Interviewer: The target is bacterial 7,8-dihydroneopterin aldolase.

Target sequence: MLVKILIENLQLFGHHGVHEHERARGQFFAVDAELEFDLPSKDELSETVDYVCVIERIRAVNESSSFSLMETFAQAIAEEILRNFSRVQRVRVRVRKLHPPLPSDITVGAIAAEVIHDRSRLY

Starting nanobody sequence: QVQLVESGGGLVQAGGSLRLSCAASGSISSISWMGWYRQAPGKERELVAAIESKGGPTYYADSVKGRFTISRDNAKNTVYLQMNSLKPEDTAVYYCAADSRRAYHLYWGQGTQVTVSS

This is the structural model for those sequences.
């Protein structure tokens, strides 16, 4: 039986964007992640995915790199999760840019990129 | 076309508190976040804290987490930095900054000196 842990609306300040001034200045992003793995056979932390550790790895990806594209940032997060949490079989990562550089007369809630990555594709 | 006016700096003993204010005016509807940078003598300017334009998400540098609080009064378009448990290492010129979706640069205030004596 497959189960999911959902991380919703993880708010980050990151230096990502296609424009150099975006990368230099930074901006707020929100990250959603869905972690799919087998139902634990025992009710123990060692049998599941520790979401605190997952959040720490997402923050590390955000802090250690400066991506041009949101999809590249999302892909890097997905890869980091799969590499560090062997129980995770499939991950869905969505990165939302909360204040996209659009003309002031255009209103959107966010612009987002989403990746879905299976363990079989990690290599 | 964004103007930033800072206030609240000064001299304080270690362990003390100060509150900085930054009022924004002009084309403020395009601001995505506001925050505070600081620059100590001989060091590069560093981002200390930031707050999203509607008062949502916040960011803090590790060196100030738990001691500094950034907040926003949306009605006054003013951002505050409450600095508690101040250390001599916090001595710097503090600059208010605003990020705008339409500008290629940050808008900057004039800077305000914060001096923490040991």
């Amino acid at each position: 039986m497959l189960v999911k842990i959902l991380i919703e609306n993880l708010q980050l300040f990151g230096h990502h964007g296609v424009h150099e001034h975006e990368r230099a200045r930074g901006q707020f992003f929100a990250v959603d992640a869905e972690l799919e793995f087998d139902l634990p056979s025992k009710d123990e932390l060692s049998e599941t995915v520790d979401y605190v550790c997952v959040i720490e790895r997402i923050r590390a990806v955000n802090e250690s790199s400066s991506f041009s594209l949101m999809e590249t940032f999302a892909q890097a997060i997905a890869e980091e999760i799969l590499r560090n949490f062997s129980r995770v079989q499939r991950v869905r990562v969505r990165v939302r840019k909360l204040h996209p550089p659009l003309p002031s007369d255009i209103t959107v809630g966010a612009i987002a990129a989403e990746v879905i990555h299976d363990r079989s594709r990690l290599y | 076309q964004v103007q930033l006016v800072e206030s609240g700096g000064g001299l304080v003993q270690a362990g003390g508190s100060l509150r900085l204010s930054c009022a924004a005016s002009g084309s403020i509807s395009s601001i995505s976040w506001m925050g505070w940078y600081r620059q100590a003598p001989g060091k590069e300017r560093e981002l200390v804290a930031a707050i999203e334009s509607k008062g949502g998400p916040t960011y803090y540098a590790d060196s100030v987490k738990g001691r500094f609080t950034i907040s926003r009064d949306n009605a006054k378009n003013t951002v505050y930095l409450q600095m508690n448990s101040l250390k001599p290492e916090d001595t710097a010129v503090y600059y208010c900054a605003a990020d705008s979706r339409r500008a290629y640069h940050l808008y900057w205030g004039q800077g305000t000196q914060v001096t923490v004596s040991s």

Designer: All structures and binding effects here are computed predictions, not measurements.

Interviewer: Numbering each chain sequentially, the first nanobody mutant has p.Thr58Val in CDR2 and p.Leu106Arg in CDR3. What happens?

Designer: Predicted binding is greatly reduced, so the starting design remains the baseline. There, binder Thr58 grazes target Phe28, and binder Leu106 rests against target Arg25. The mutant has no reliable pose. Position 106 may tolerate a charge poorly, but either edit could be responsible.

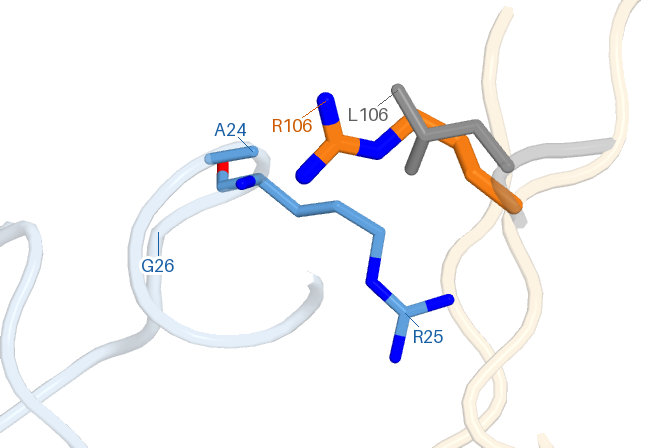
Binder p.Leu106Arg is overlaid on the baseline pose near target Ala24, Arg25 and Gly26, with the old side chain gray, the new one orange and target residues blue. Dashes in these pictures mark polar contacts in a single prediction; the text counts only contacts that most of the models share.

Interviewer: What about p.Arg102Ser with p.His105Asp, both in CDR3?

Designer: Predicted affinity rises, and both edits enter the baseline. Binder Arg102 lies against target Ser104 and hydrogen-bonds to it, whereas Ser102 has no lasting contact. Binder His105 has a backbone hydrogen bond to target Arg25, which Asp105 only brushes. These lost contacts don't explain the gain.

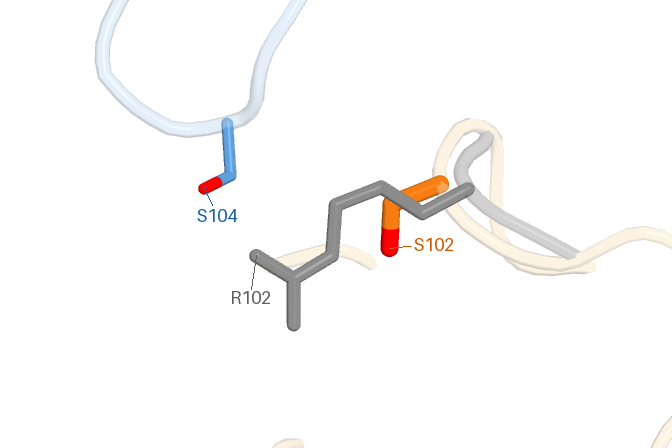
Binder p.Arg102Ser is shown beside target Ser104.

Interviewer: How does p.Glu52Asp in CDR2 fare alongside p.Leu106Thr?

Designer: It comes out ahead in the prediction, and the pair is carried forward. Binder Asp52, one carbon shorter than glutamate, still sits against target Phe28 and His99 and hydrogen-bonds to that histidine. Binder Thr106 trades leucine's packing on target Arg25 for light contact with it and His21.

Elsewhere, target His99 gains a backbone hydrogen bond with binder Ser32 and contact with binder Lys54. Binder Asp99 loses its salt bridge to target Arg25 but gains a hydrogen bond to target His21. The shorter acid may let its neighbours gather around target His99, though neither edit is isolated.

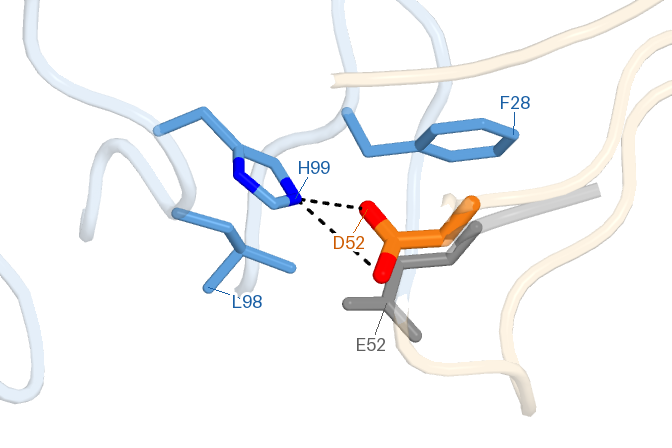
Binder p.Glu52Asp is shown with target Phe28, Leu98 and His99.

Interviewer: And p.Asp52Trp with p.Asp105Ser?

Designer: The predicted effect is strongly negative, and neither edit is kept. In the baseline, binder Asp52 nestles against target Phe28 and His99, while binder Asp105 now skims target His21. The mutant cannot be placed with confidence. Tryptophan plausibly crowds the site, and it lacks the carboxylate that can accept a hydrogen bond from histidine.

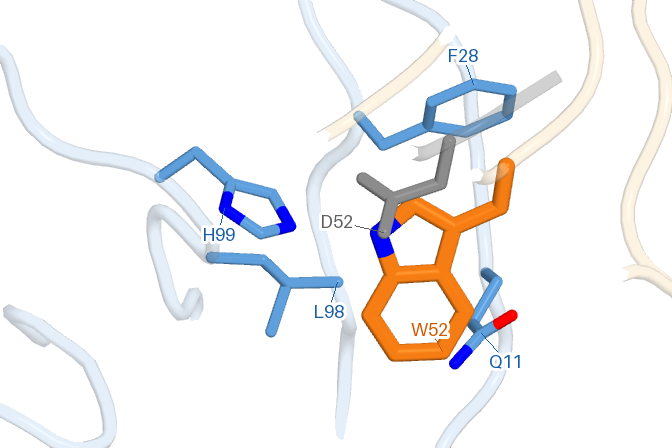
Binder p.Asp52Trp is shown among target Gln11, Phe28, Leu98 and His99.

Interviewer: What do p.Asp52Lys and p.Lys54Arg do in CDR2?

Designer: Predicted affinity falls sharply, so the baseline stands. Binder Asp52 and Lys54 both contact target His99, and no dependable pose emerges for their replacements. Lysine to arginine preserves charge, so I suspect the charge reversal at 52 more.

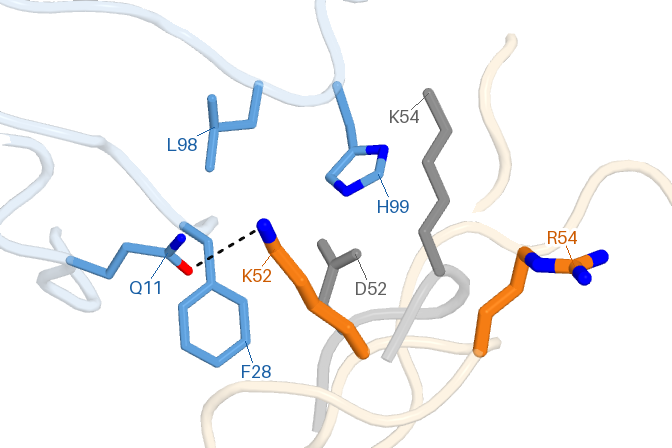
Binder p.Asp52Lys and p.Lys54Arg appear with target Gln11, Phe28, Leu98 and His99.

Interviewer: In the same loop, what about p.Ser53Pro and p.Pro57Thr?

Designer: Predicted binding is reduced, and both are dropped. Binder Thr57 keeps proline's contacts with target strand residues Gln11 and Phe28, even adding a hydrogen bond to Gln11. However, binder Pro53 loses serine's faint contact with target His99, and binder Asp52 stops packing against that histidine. Moving a proline changes where the backbone is constrained, which may disturb the loop's fit.

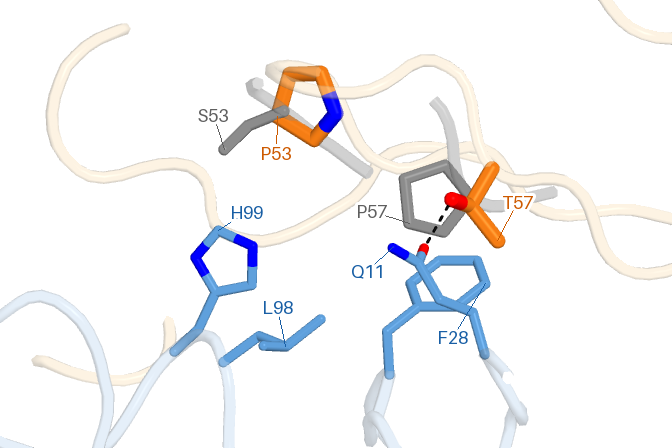
Binder p.Ser53Pro and p.Pro57Thr appear with target Gln11, Phe28, Leu98 and His99.

Interviewer: What comes of p.Ser32Tyr in CDR1 with p.Asp105Asn?

Designer: That mutant comes out far behind in the prediction and is set aside. Binder Tyr32 still leans on target His99 but lacks serine's backbone hydrogen bond. Binder Asn105 swaps a glancing contact with target His21 for a backbone hydrogen bond to target Arg25.

Other CDR3 contacts shift too. Binder Asp99 regains its packing and salt bridge with target Arg25 but loses its bond to target His21. Binder Arg101 exchanges target Glu22 for Ser104, and binder Tyr104 leaves target His19. The bulky ring at 32 may be displacing the binder.

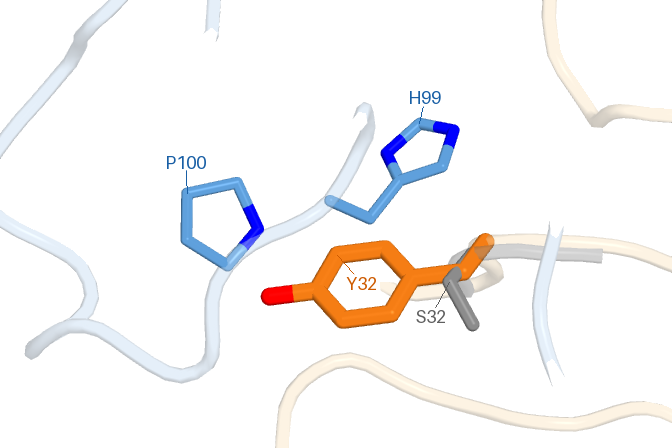
Binder p.Ser32Tyr is shown beside target His99 and Pro100.

Interviewer: What if p.Asp105Asn comes with p.Tyr59Met in CDR2 instead?

Designer: Predicted binding is essentially unchanged, and the baseline stays. Binder Met59 covers target Phe13 and Phe28 as tyrosine does, suggesting that a flexible hydrophobic chain can also serve these rings. Binder Asn105, like aspartate, just reaches target His21. Since asparagine seems tolerated here, Tyr32 is the likelier cause of the previous loss.

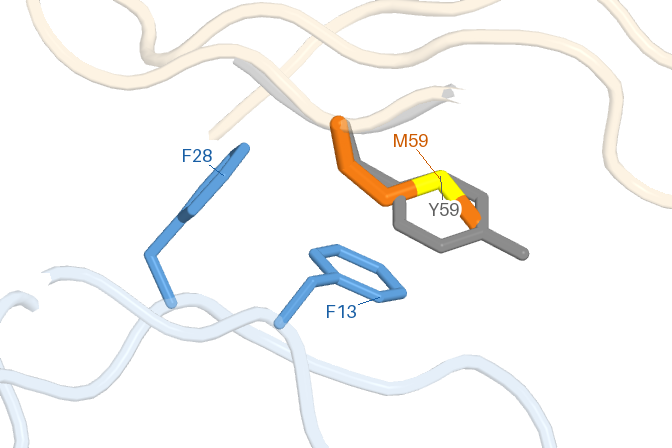
Binder p.Tyr59Met is shown against target Phe13 and Phe28.

Interviewer: How about p.Pro57Leu with p.Thr58Ser?

Designer: The predicted effect is negative, so neither is retained. Binder Leu57 meets target Gln11 and Phe28 as proline does, and binder Ser58 grazes target Phe28 as threonine does. The contacts offer no explanation, though proline's rigidity may matter.

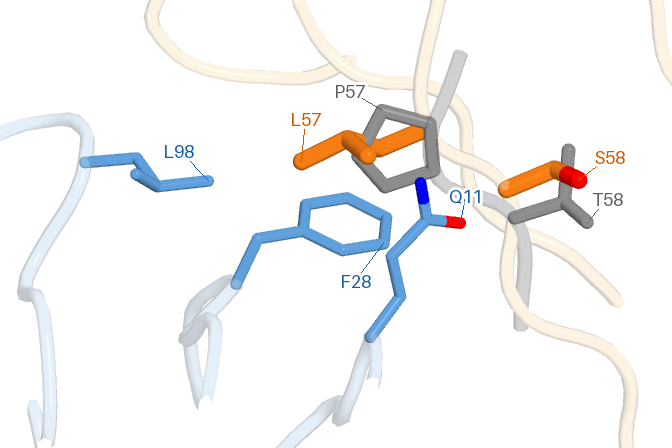
Binder p.Pro57Leu and p.Thr58Ser appear with target Gln11, Phe28 and Leu98.

Interviewer: And p.Gly56Gln in CDR2 with p.Thr106Asp?

Designer: Predicted affinity falls steeply, leaving the baseline in place. Binder Gly56 lightly touches target Gln11, as binder Thr106 does target His21 and Arg25. The mutant gives no trustworthy pose. Glycine may allow a backbone shape that glutamine resists, or charge may be unwelcome at 106, where both arginine and aspartate accompany large losses.

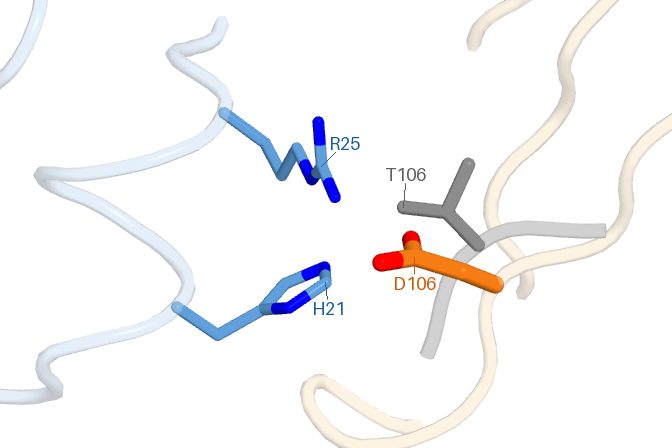
Binder p.Thr106Asp is overlaid on the baseline pose near target His21 and Arg25.

Interviewer: What happens with p.Asp52Lys plus p.Arg101Lys in CDR3?

Designer: Predicted binding is severely reduced, and both edits are discarded. In the baseline, binder Arg101 lies against target Glu22, His99 and Pro101 and hydrogen-bonds to the backbone of target Gly26, while binder Asp52 bonds to target His99. The mutant's placement is too uncertain to read contacts from. Both mutants with Lys52 behave this way, which points to that edit without clearing Lys101.

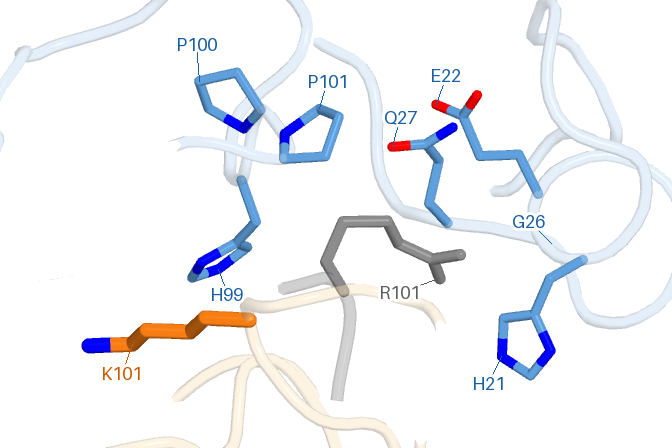
Binder p.Arg101Lys is overlaid on the baseline pose near target Glu22, Gly26, His99 and Pro101.

Interviewer: What about p.Ser100Asp and p.Arg101Leu, neighbours in CDR3?

Designer: Predicted binding is improved, and this becomes the baseline. Neither serine nor aspartate at binder position 100 holds a steady contact. Binder Leu101 gives up arginine's contacts with target Glu22 and Gly26, keeps target His99 and Pro101, and adds target Gln27.

New packing also appears between binder Trp33 and target Gly26, binder Asp99 and target His21, and binder Tyr104 and target Glu22. A compact hydrophobic side chain may fit the target's histidine and proline rings better, although Asp100 could contribute indirectly.

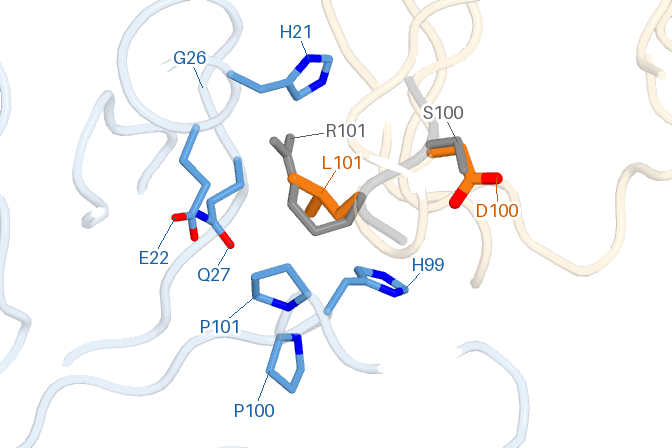
Binder p.Ser100Asp and p.Arg101Leu appear with target Glu22, Gly26, Gln27, His99 and Pro101.

Interviewer: How do p.Ser53Glu and p.Leu101His compare with that?

Designer: They come out behind in the prediction and are not adopted. Binder Glu53 contacts target His99 more fully than serine does, but binder Lys54 loses its contact there. Binder His101 keeps target Gln27 and adds a hydrogen bond to it, while losing target His99 and Pro101. The new bond may not repay the lost packing on that target loop.

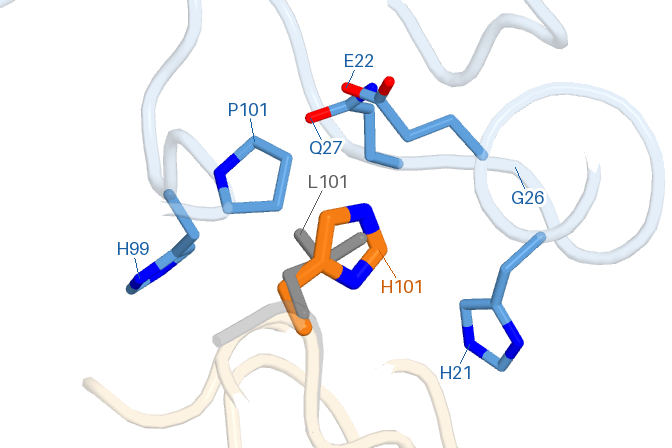
Binder p.Leu101His is shown with target Gln27, His99 and Pro101.

Interviewer: What is the effect of p.Trp33Ile in CDR1 with p.Thr58Tyr?

Designer: Predicted affinity falls a long way, so the baseline holds. Binder Trp33 spans target Phe13, Arg25, Gly26 and Phe28 and hydrogen-bonds to the Gly26 backbone, while binder Thr58 only skims target Phe28. No convincing pose is found for the mutant. Isoleucine has neither the broad ring nor its hydrogen-bond donor, a likely cost, though tyrosine's bulk at 58 could also interfere.

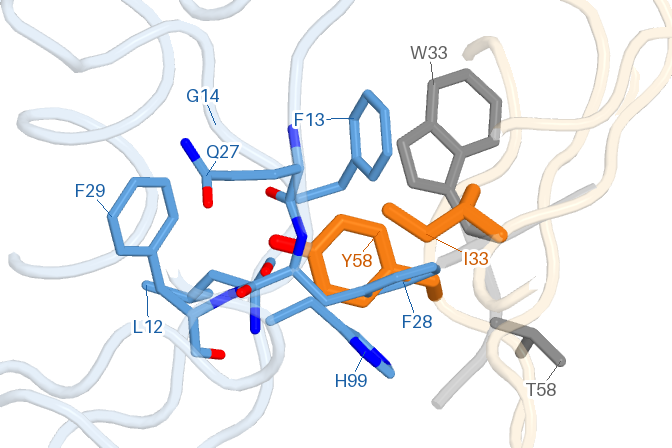
Binder p.Trp33Ile and p.Thr58Tyr are overlaid on the baseline pose near target Phe13, Gln27, Phe28 and His99.

Interviewer: And p.Ala50Val with p.Thr58Asn, both in CDR2?

Designer: Predicted binding is reduced, and neither edit goes forward. Binder Val50 retains alanine's contacts with target Phe13 and Phe28, and binder Asn58, like threonine, hardly reaches Phe28. Binder Pro57 gains target Leu98, but binder Trp33 loses its packing against target Gly26 and Phe28. The branched valine may nudge the tryptophan aside, though the pairing leaves that uncertain.

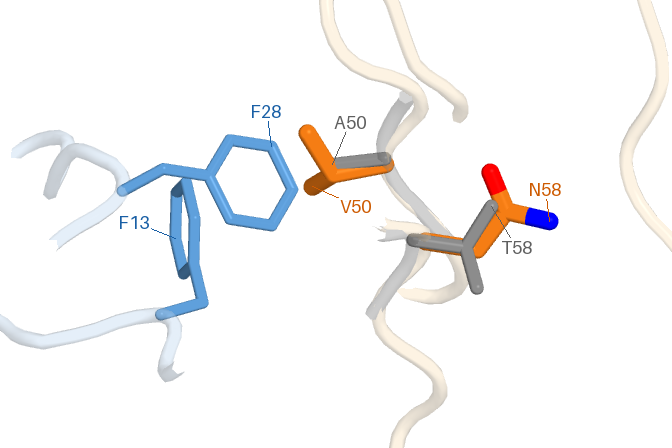
Binder p.Ala50Val and p.Thr58Asn appear with target Phe13 and Phe28.

Interviewer: Which design is best overall?

Designer: The baseline carrying p.Glu52Asp, p.Ser100Asp, p.Arg101Leu, p.Arg102Ser, p.His105Asp and p.Leu106Thr. It comes out far ahead of the start in the prediction, with a confidently modelled interface.

Final sequence: QVQLVESGGGLVQAGGSLRLSCAASGSISSISWMGWYRQAPGKERELVAAIDSKGGPTYYADSVKGRFTISRDNAKNTVYLQMNSLKPEDTAVYYCAADDLSAYDTYWGQGTQVTVSS

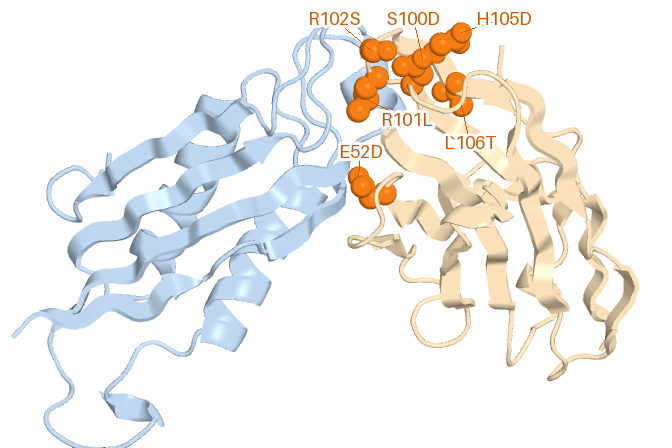
The final complex shows the target in pale blue and the binder in pale orange, with side chains that differ from the start as orange spheres.

Interviewer: What does this target want from a binder?

Designer: The predictions favor hydrophobic cover for target Phe13 and Phe28, supplied by binder Trp33, Ala50, Pro57, Tyr59 and framework Leu47. They lean toward a broad aromatic at 33, a small side chain at 50 and proline at 57, while methionine appears acceptable at 59.

Around target His99, they favor a short acid at binder position 52, supported by a small Ser32 and by Lys54. A compact hydrophobic residue, leucine, appears to suit binder position 101, between target Gln27, His99 and Pro101. Along the target's helix, binder Asp99 and Tyr104 pack and hydrogen-bond with target His21, and binder framework Trp108 rests on target Arg25.

The predictions disfavor mutants with bulk at binder positions 32 or 52, positive charge at 52, charge at 106, or replacement of Trp33 or Gly56, although paired edits make each attribution tentative. An added hydrogen bond or salt bridge is no guarantee of a predicted gain: the favored designs keep their packing on both target phenylalanines and target His99 together.